Engineer: The target is a Burkholderiales 3-hydroxyacyl-ACP dehydratase of the FabZ family: MNFDAAHILHVMPQRYPMLLIDRFEALPDPERGLAFKNITLNEPCYQHVQGTPVADEMLAYPLALLLESFGQGVGLLLSQQGFLAQTQEQWAVVFGEFIGVEVKGGAYPGDRLRHEIKLDLVSATMAVASGETRVGERSIVSYRSVKVFRVPHATLVRELSDA

The starting nanobody is: QVQLVESGGGSVQAGGSLRLSCAASGKTLIIIAMGWFRQAPGKEREGVAALFLYFDFTYYADSVKGRFTVSLDNAKNTVYLQMNSLKPEDTALYYCAAALGSTGGHLPEELYRYWGQGTQVTVSA

Modelled complex:
């Protein structure tokens, strides 16, 4: 099932400036999914480049944010598996480690990250995913093993208990 | 795979200043946020200040607002805590911590995966 923005907001606990997925598309294989992030000049990570001469490397989307975006895609795919069932007050996903991350290129404003995700192992407390991130036809990052853990949802959104 | 080393602790009289440093090494490109925590004897550890590495967003405990400033030197992979107008109640072991990616959109202590060994700050009356 494809997730529009309203559904992503329902499932994901993250909000601005840390919600880094715009769309999710289900695949026929339930262990696979596609997640997308549009990179714009209006990203918070570019706030420091305003009003200065701009070198191309200053516009590269930071690797840590790219990895977080991929991980949020993994979280969305896991929500379809019942691993999180709800991103309510019970469980959310955090990174454990990245293994075999190969950086082949970068992404820039105007690009759309396409995270291609495969779940390799899902257990009661953890999951392992692999995949790659593409921009158009270019593979920019590949992931041999991304381990995530389940944690209590309250751990991640303590300050959001009151609206 | 991230190592954090604090420095700059010491003793100072009330009203004085200290600047703590935290140098990060290892796989530092995976870090999203860094923060400072402190633990006084017999007390629970509490958050003091934090910043995101890729956004102009900082967080301060109410007890230190206006007196402490957290900042980042990306070229040196170093986070600083400038502590001004120090009070005896600021006496504590100060820890630097680093967070990986997050699903919460906030930076609670539980998201900090790497911790330094701490540096002692002592403020005498």
């Amino acid at each position: 099932m494809n997730f529009d923005a309203a559904h992503i907001l329902h499932v994901m606990p993250q909000r601005y400036p840390m919600l880094l997925i715009d769309r999710f598309e289900a695949l026929p294989d339930p262990e696979r999914g596609l997640a997308f992030k549009n990179i714009t000049l209006n990203e918070p990570c570019y706030q420091h480049v305003q009003g200065t001469p701009v070198a191309d490397e200053m516009l590269a989307y930071p690797l840590a944010l790219l990895l977080e975006s991929f991980g949020q895609g993994v979280g969305l795919l896991l929500s379809q598996q019942g691993f999180l069932a709800q991103t309510q007050e019970q469980w959310a996903v955090v990174f454990g480690e990245f293994i075999g991350v190969e950086v082949k290129g970068g992404a820039y404003p105007g690009d759309r990250l396409r995270h291609e995700i495969k779940l390799d192992l899902v257990s009661a407390t953890m999951a392992v995913a692999s995949g790659e991130t593409r921009v158009g036809e270019r593979s920019i990052v590949s992931y041999r093993s991304v381990k995530v853990f389940r944690v209590p949802h309250a751990t991640l959104v303590r300050e959001l208990s009151d609206a | 795979q991230v190592q954090l080393v604090e420095s700059g602790g010491g003793s100072v009289q009330a009203g004085g200043s200290l600047r703590l440093s935290c140098a990060a090494s290892g796989k530092t490109l995976i870090i999203i946020a860094m923060g400072w925590f402190r633990q006084a004897p017999g007390k629970e550890r509490e958050g003091v200040a934090a910043l995101f590495l890729y956004f102009d967003f900082t967080y301060y405990a109410d007890s230190v607002k206006g007196r402490f400033t957290v900042s980042l030197d990306n070229a040196k992979n170093t986070v600083y805590l400038q502590m001004n107008s120090l009070k005896p109640e600021d006496t504590a072991l100060y820890y630097c911590a680093a967070a990986l990616g997050s699903t919460g959109g906030h930076l609670p202590e539980e998201l900090y995966r790497y911790w330094g060994q701490g540096t002692q700050v002592t403020v005498s009356a």

Where do they meet?

Analyst: Binder I32, F52, Y54 and F55 cover a largely hydrophobic patch around target M18 and L65, while CDR3 reaches target E68, L156 and L160. Numbering is sequential along each chain, not an antibody scheme. Every structure and outcome here is predicted, not measured. Each mutant is compared with the template, the best design so far.

Engineer: Y54 in CDR2 rests on target P62, A64 and L65, and P108 in CDR3 grazes target T155 and L156. What about Y54→W with P108→M?

Analyst: The mutant ranks far worse. W54 keeps the same partners and M108 sits more closely against its own, so the contacts don't explain the result. Either replacement could be responsible.

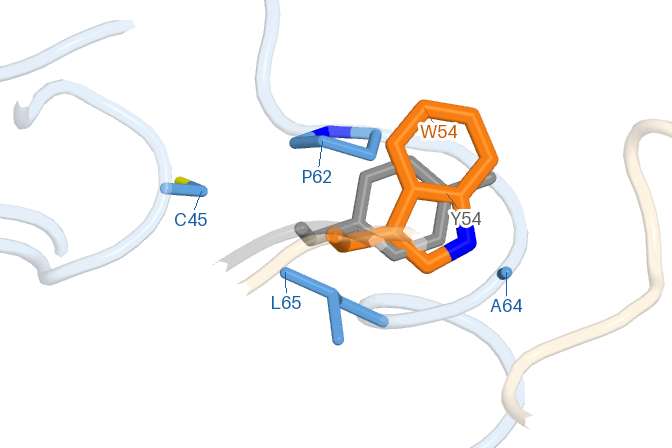
Y54→W beside target P62, A64 and L65, with the old side chain gray, the new one orange and target residues blue. In every panel, a dashed line is a polar contact in that particular model; the discussion ignores those that don't recur across predictions.

Engineer: The backbone of S102 in CDR3 hydrogen-bonds to target E68. How does S102→R fare?

Analyst: Predicted affinity falls. The bond disappears, and arginine only brushes target Q14, M18 and E68. It may be too long to settle here, despite the acid nearby.

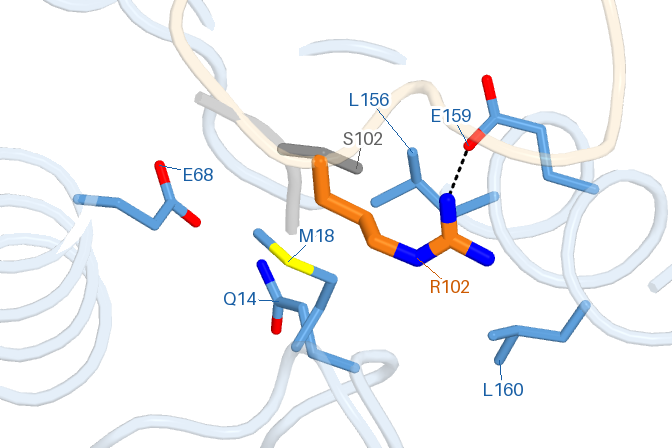
S102→R near target Q14, M18 and E68.

Engineer: What about Y54→K, where the ring meets target P62, A64 and L65?

Analyst: It underperforms badly in silico, with no reliable binding pose. A charged, flexible chain probably suits that nonpolar surface poorly.

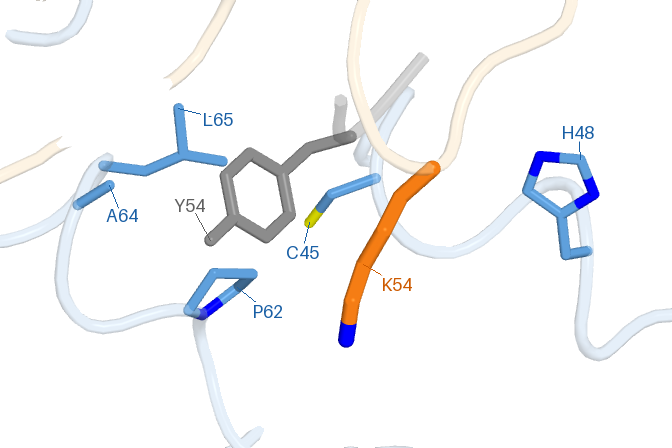
Y54→K laid onto the template's pose, with target P62, A64 and L65.

Engineer: G105 in CDR3 has no lasting target contact. What does G105→V do?

Analyst: It is predicted to be harmless, but a tie leaves the template unchanged. Valine finds no steady partner either, which may be why, though binder T103 now meets target P13.

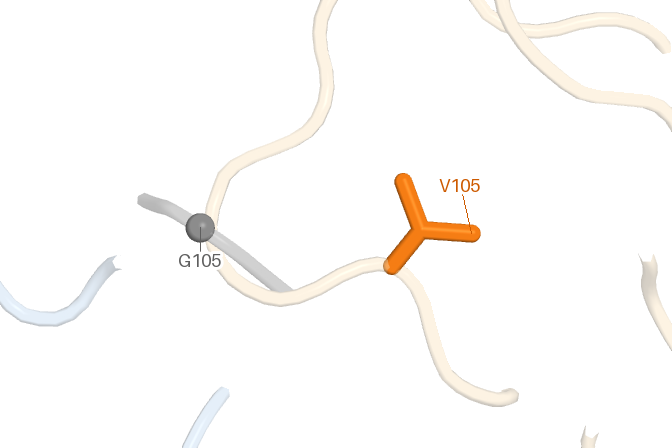
G105→V, with the template laid onto the mutant's pose.

Engineer: And L100→W in CDR3, where leucine skims target F95 and G96?

Analyst: It ranks about the same. Tryptophan lies along target strand residues G96, E97 and F98, but that extra contact brings no evident benefit.

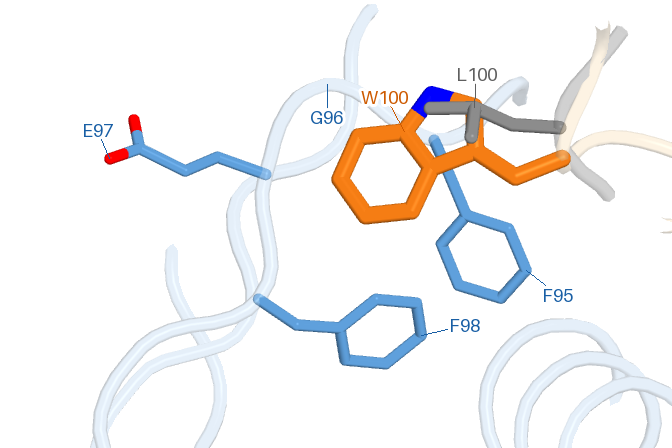
L100→W beside target F95, G96, E97 and F98.

Engineer: I31 in CDR1 only grazes target A64. What happens with I31→N?

Analyst: Predicted affinity falls sharply. Asparagine grazes the same residue, while binder T103 loses target L156. The local contact explains little; isoleucine may support the binder's own loops.

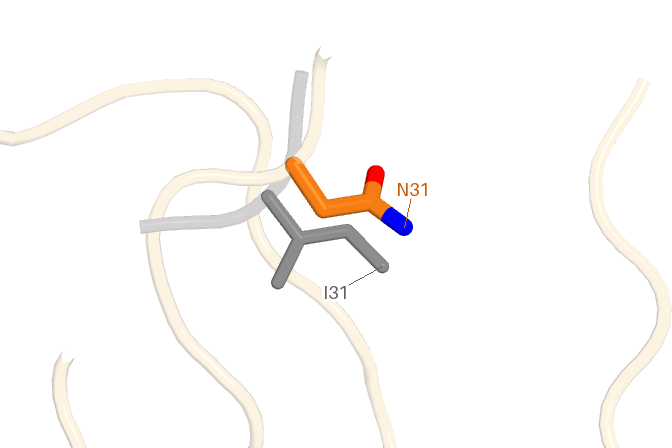
I31→N in close-up.

Engineer: F55 in CDR2 nestles among target P17, M18, P44, C45 and L65, and R113 in CDR3 brushes target V94 and F95. What about F55→I with R113→D?

Analyst: The pair is predicted to be very harmful, and its placement is uncertain. Isoleucine may underfill the ring's hydrophobic space, but the charge reversal could also be responsible.

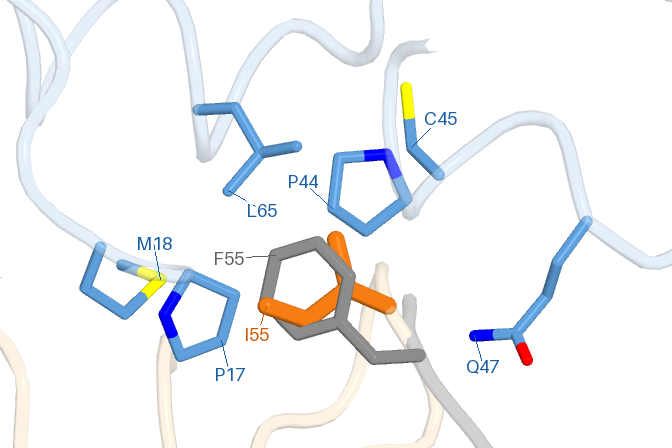
F55→I among target P17, M18, P44, C45 and L65.

Engineer: I32 in CDR1 lies against target M18, L65 and E68. How does I32→P compare?

Analyst: It ranks far worse, without a dependable pose. Proline restricts the backbone and removes its amide hydrogen, possibly distorting the loop.

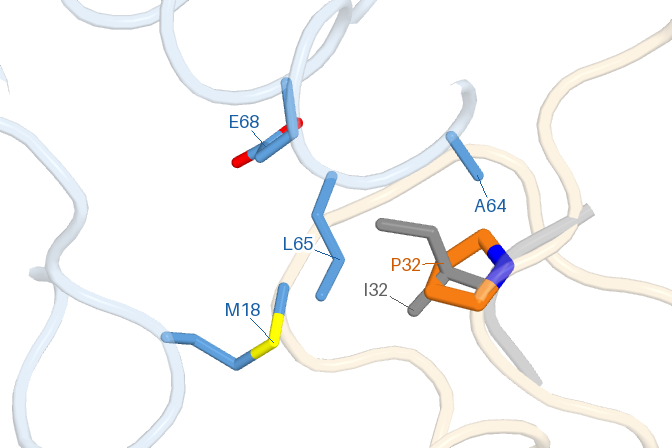
I32→P laid onto the template's pose, with target M18, L65 and E68.

Engineer: What if Y54→L replaces the ring on target P62, A64 and L65?

Analyst: That is expected to reduce affinity greatly, and no convincing pose emerges. Hydrophobicity alone seems insufficient; tyrosine's flat shape or hydroxyl may matter.

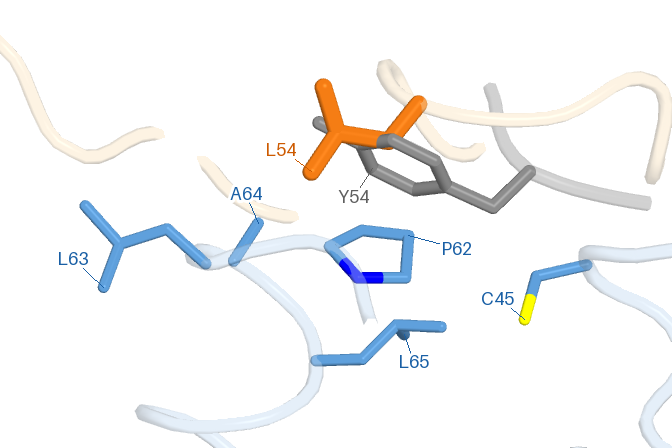
Y54→L beside target P62, A64 and L65.

Engineer: And Y54→L on that patch together with G105→Y, at the glycine without a steady partner?

Analyst: This mutant also ranks far worse, with uncertain placement. Y54→L alone does as much, and the added tyrosine doesn't rescue it.

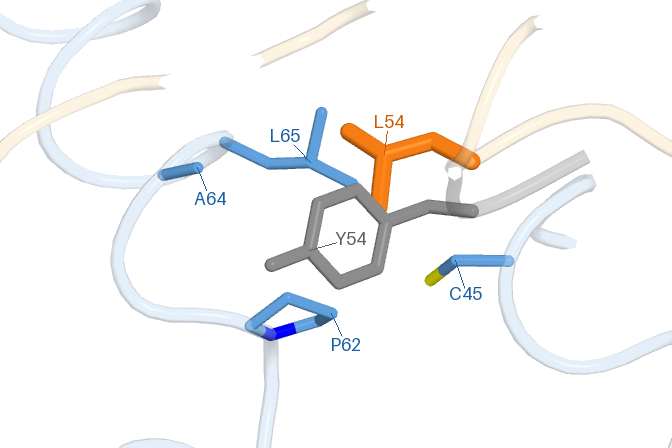
Y54→L laid onto the template's pose, with target P62, A64 and L65.

Engineer: I32 touches target M18, L65 and E68, while E109 in CDR3 has no stable contact. What about I32→L with E109→T?

Analyst: The pair outperforms the starting design in silico, and both enter the template. L32 keeps those partners, T109 stays unengaged, and binder S102 gains contact with target M18. Leucine may fit the patch better, but neither replacement can be credited alone.

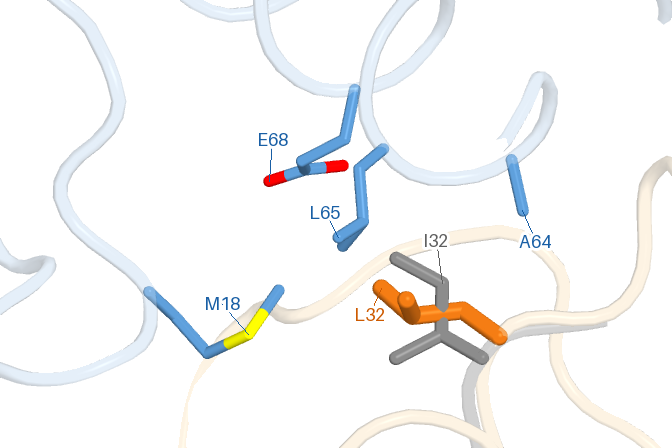
I32→L beside target M18, L65 and E68.

Engineer: L29 in CDR1 shares a backbone-to-backbone hydrogen bond with target A64. What does L29→D do?

Analyst: Predicted affinity rises, so D29 joins the template. The bond persists, leaving the gain unexplained by contacts. Perhaps the side chain faces water, which would suit aspartate.

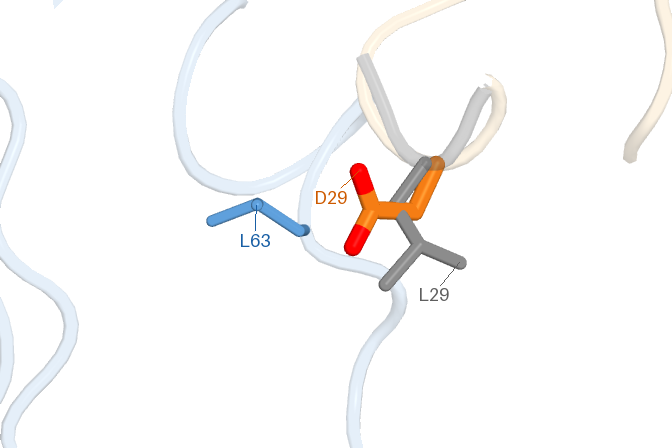
L29→D near target L63.

Engineer: G101 in CDR3 lightly touches target E68 and F95. How about G101→K?

Analyst: It is predicted to be strongly harmful. Lysine forms a salt bridge with target E68 and lies against target V93, V94 and F95. Other contacts appear too, but binder S102 loses its hydrogen bonds to that glutamate, and binder H106 leaves target L160. Accommodating lysine probably rearranges the loop at a cost the new contacts cannot repay.

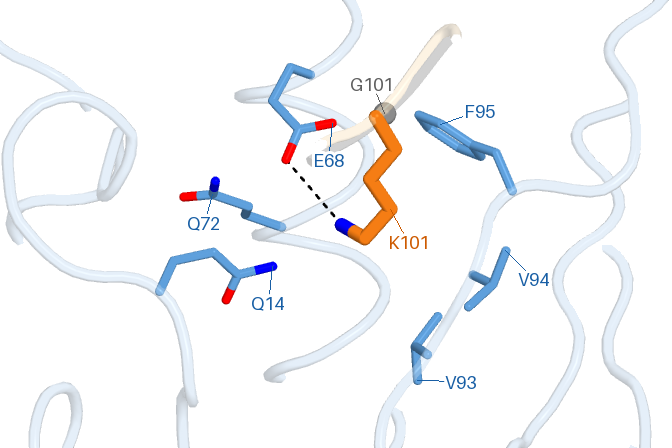
G101→K among target E68, V93, V94 and F95.

Engineer: And G104→E, at a CDR3 glycine with no consistent target contact?

Analyst: Predicted affinity holds about level, so glycine stays. Glutamate merely skims target P13, Q14 and L156, probably too lightly to matter.

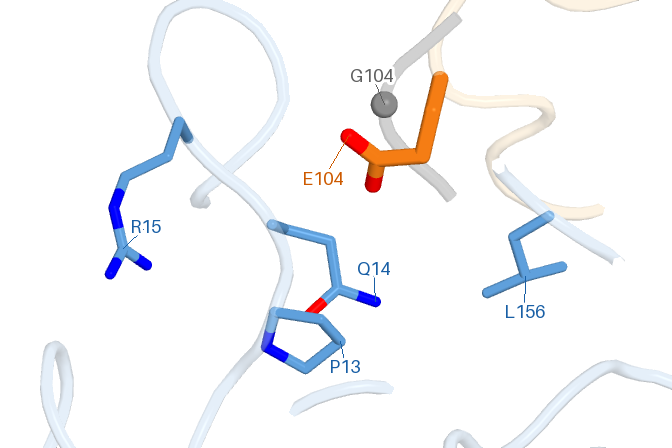
G104→E near target P13, Q14, R15 and L156.

Engineer: F57 in CDR2 leans on target P17. What comes of F57→L?

Analyst: It is expected to enhance affinity and is carried into the template. Leucine keeps that contact. The smaller side chain may fit more easily, though the contacts show no clear cause.

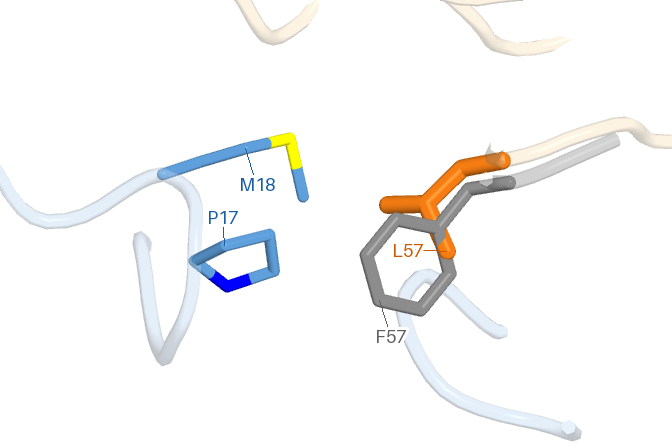
F57→L beside target P17 and M18.

Engineer: L100 now rests on target F95 and F98, while S102 touches target M18 and hydrogen-bonds to target Q14 and E68. What about L100→K with S102→E?

Analyst: The mutant underperforms heavily in silico. K100 keeps target F98 and bonds to the backbone of target G96, but loses F95. E102 retains the methionine contact and backbone bond, but loses serine's side-chain bonds. Repulsion from target E68 or a charge beside the aromatic patch could be responsible.

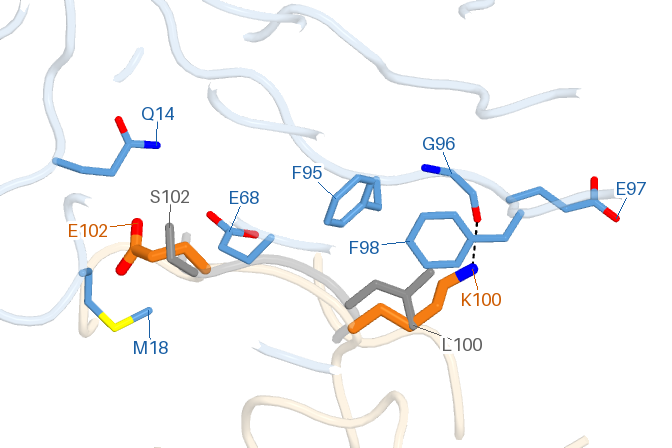
S102→E and L100→K with target Q14, M18, E68, F95, G96 and F98.

Engineer: D56 in CDR2 hydrogen-bonds to target H48. How does D56→G fare?

Analyst: It ranks about the same, so aspartate stays. Glycine loses that bond and just brushes target Q47, and binder L111 leaves target L156. New backbone hydrogen bonds, from binder Y54 to target C45 and binder S102 to target Q14, may compensate.

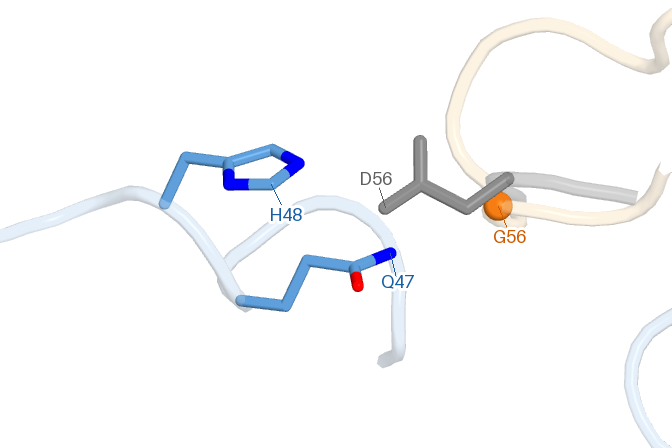
D56→G near target Q47 and H48.

Engineer: Which design comes out best?

Analyst: The one carrying L29→D, I32→L, F57→L and E109→T ranks far better than the start and has a confidently predicted interface: QVQLVESGGGSVQAGGSLRLSCAASGKTDIILAMGWFRQAPGKEREGVAALFLYFDLTYYADSVKGRFTVSLDNAKNTVYLQMNSLKPEDTALYYCAAALGSTGGHLPTELYRYWGQGTQVTVSA

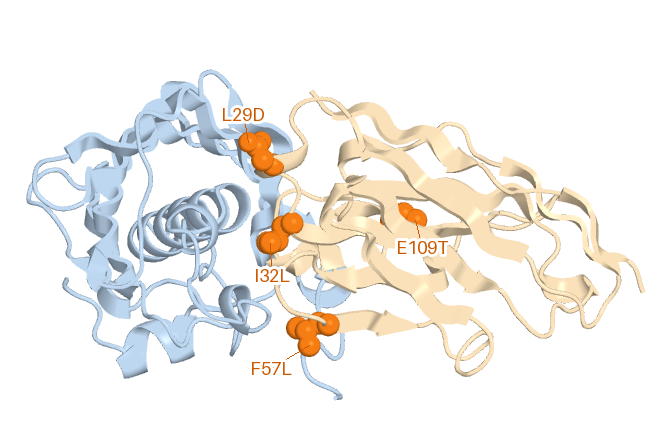
The final complex, with the target pale blue, the binder pale orange and side chains that differ from the start as orange spheres.

Engineer: So what does this target want from a binder?

Analyst: The predictions favor well-fitted nonpolar side chains over the target's P17, M18 and L65 patch: leucine at binder positions 32 and 57, tyrosine at 54 and probably phenylalanine at 55. Near target E68, they favor small residues, binder G101 and a hydrogen-bonding S102. Binder position 100 accepts leucine or tryptophan against the target strand. Aspartate is preferred to leucine at binder position 29, and I31 is worth keeping despite its slight contact.

They disfavor lysine or leucine at binder position 54, proline at 32, asparagine at 31 and long charged side chains at 101 or 102. Extra contacts alone need not raise predicted affinity, especially when they displace existing hydrogen bonds.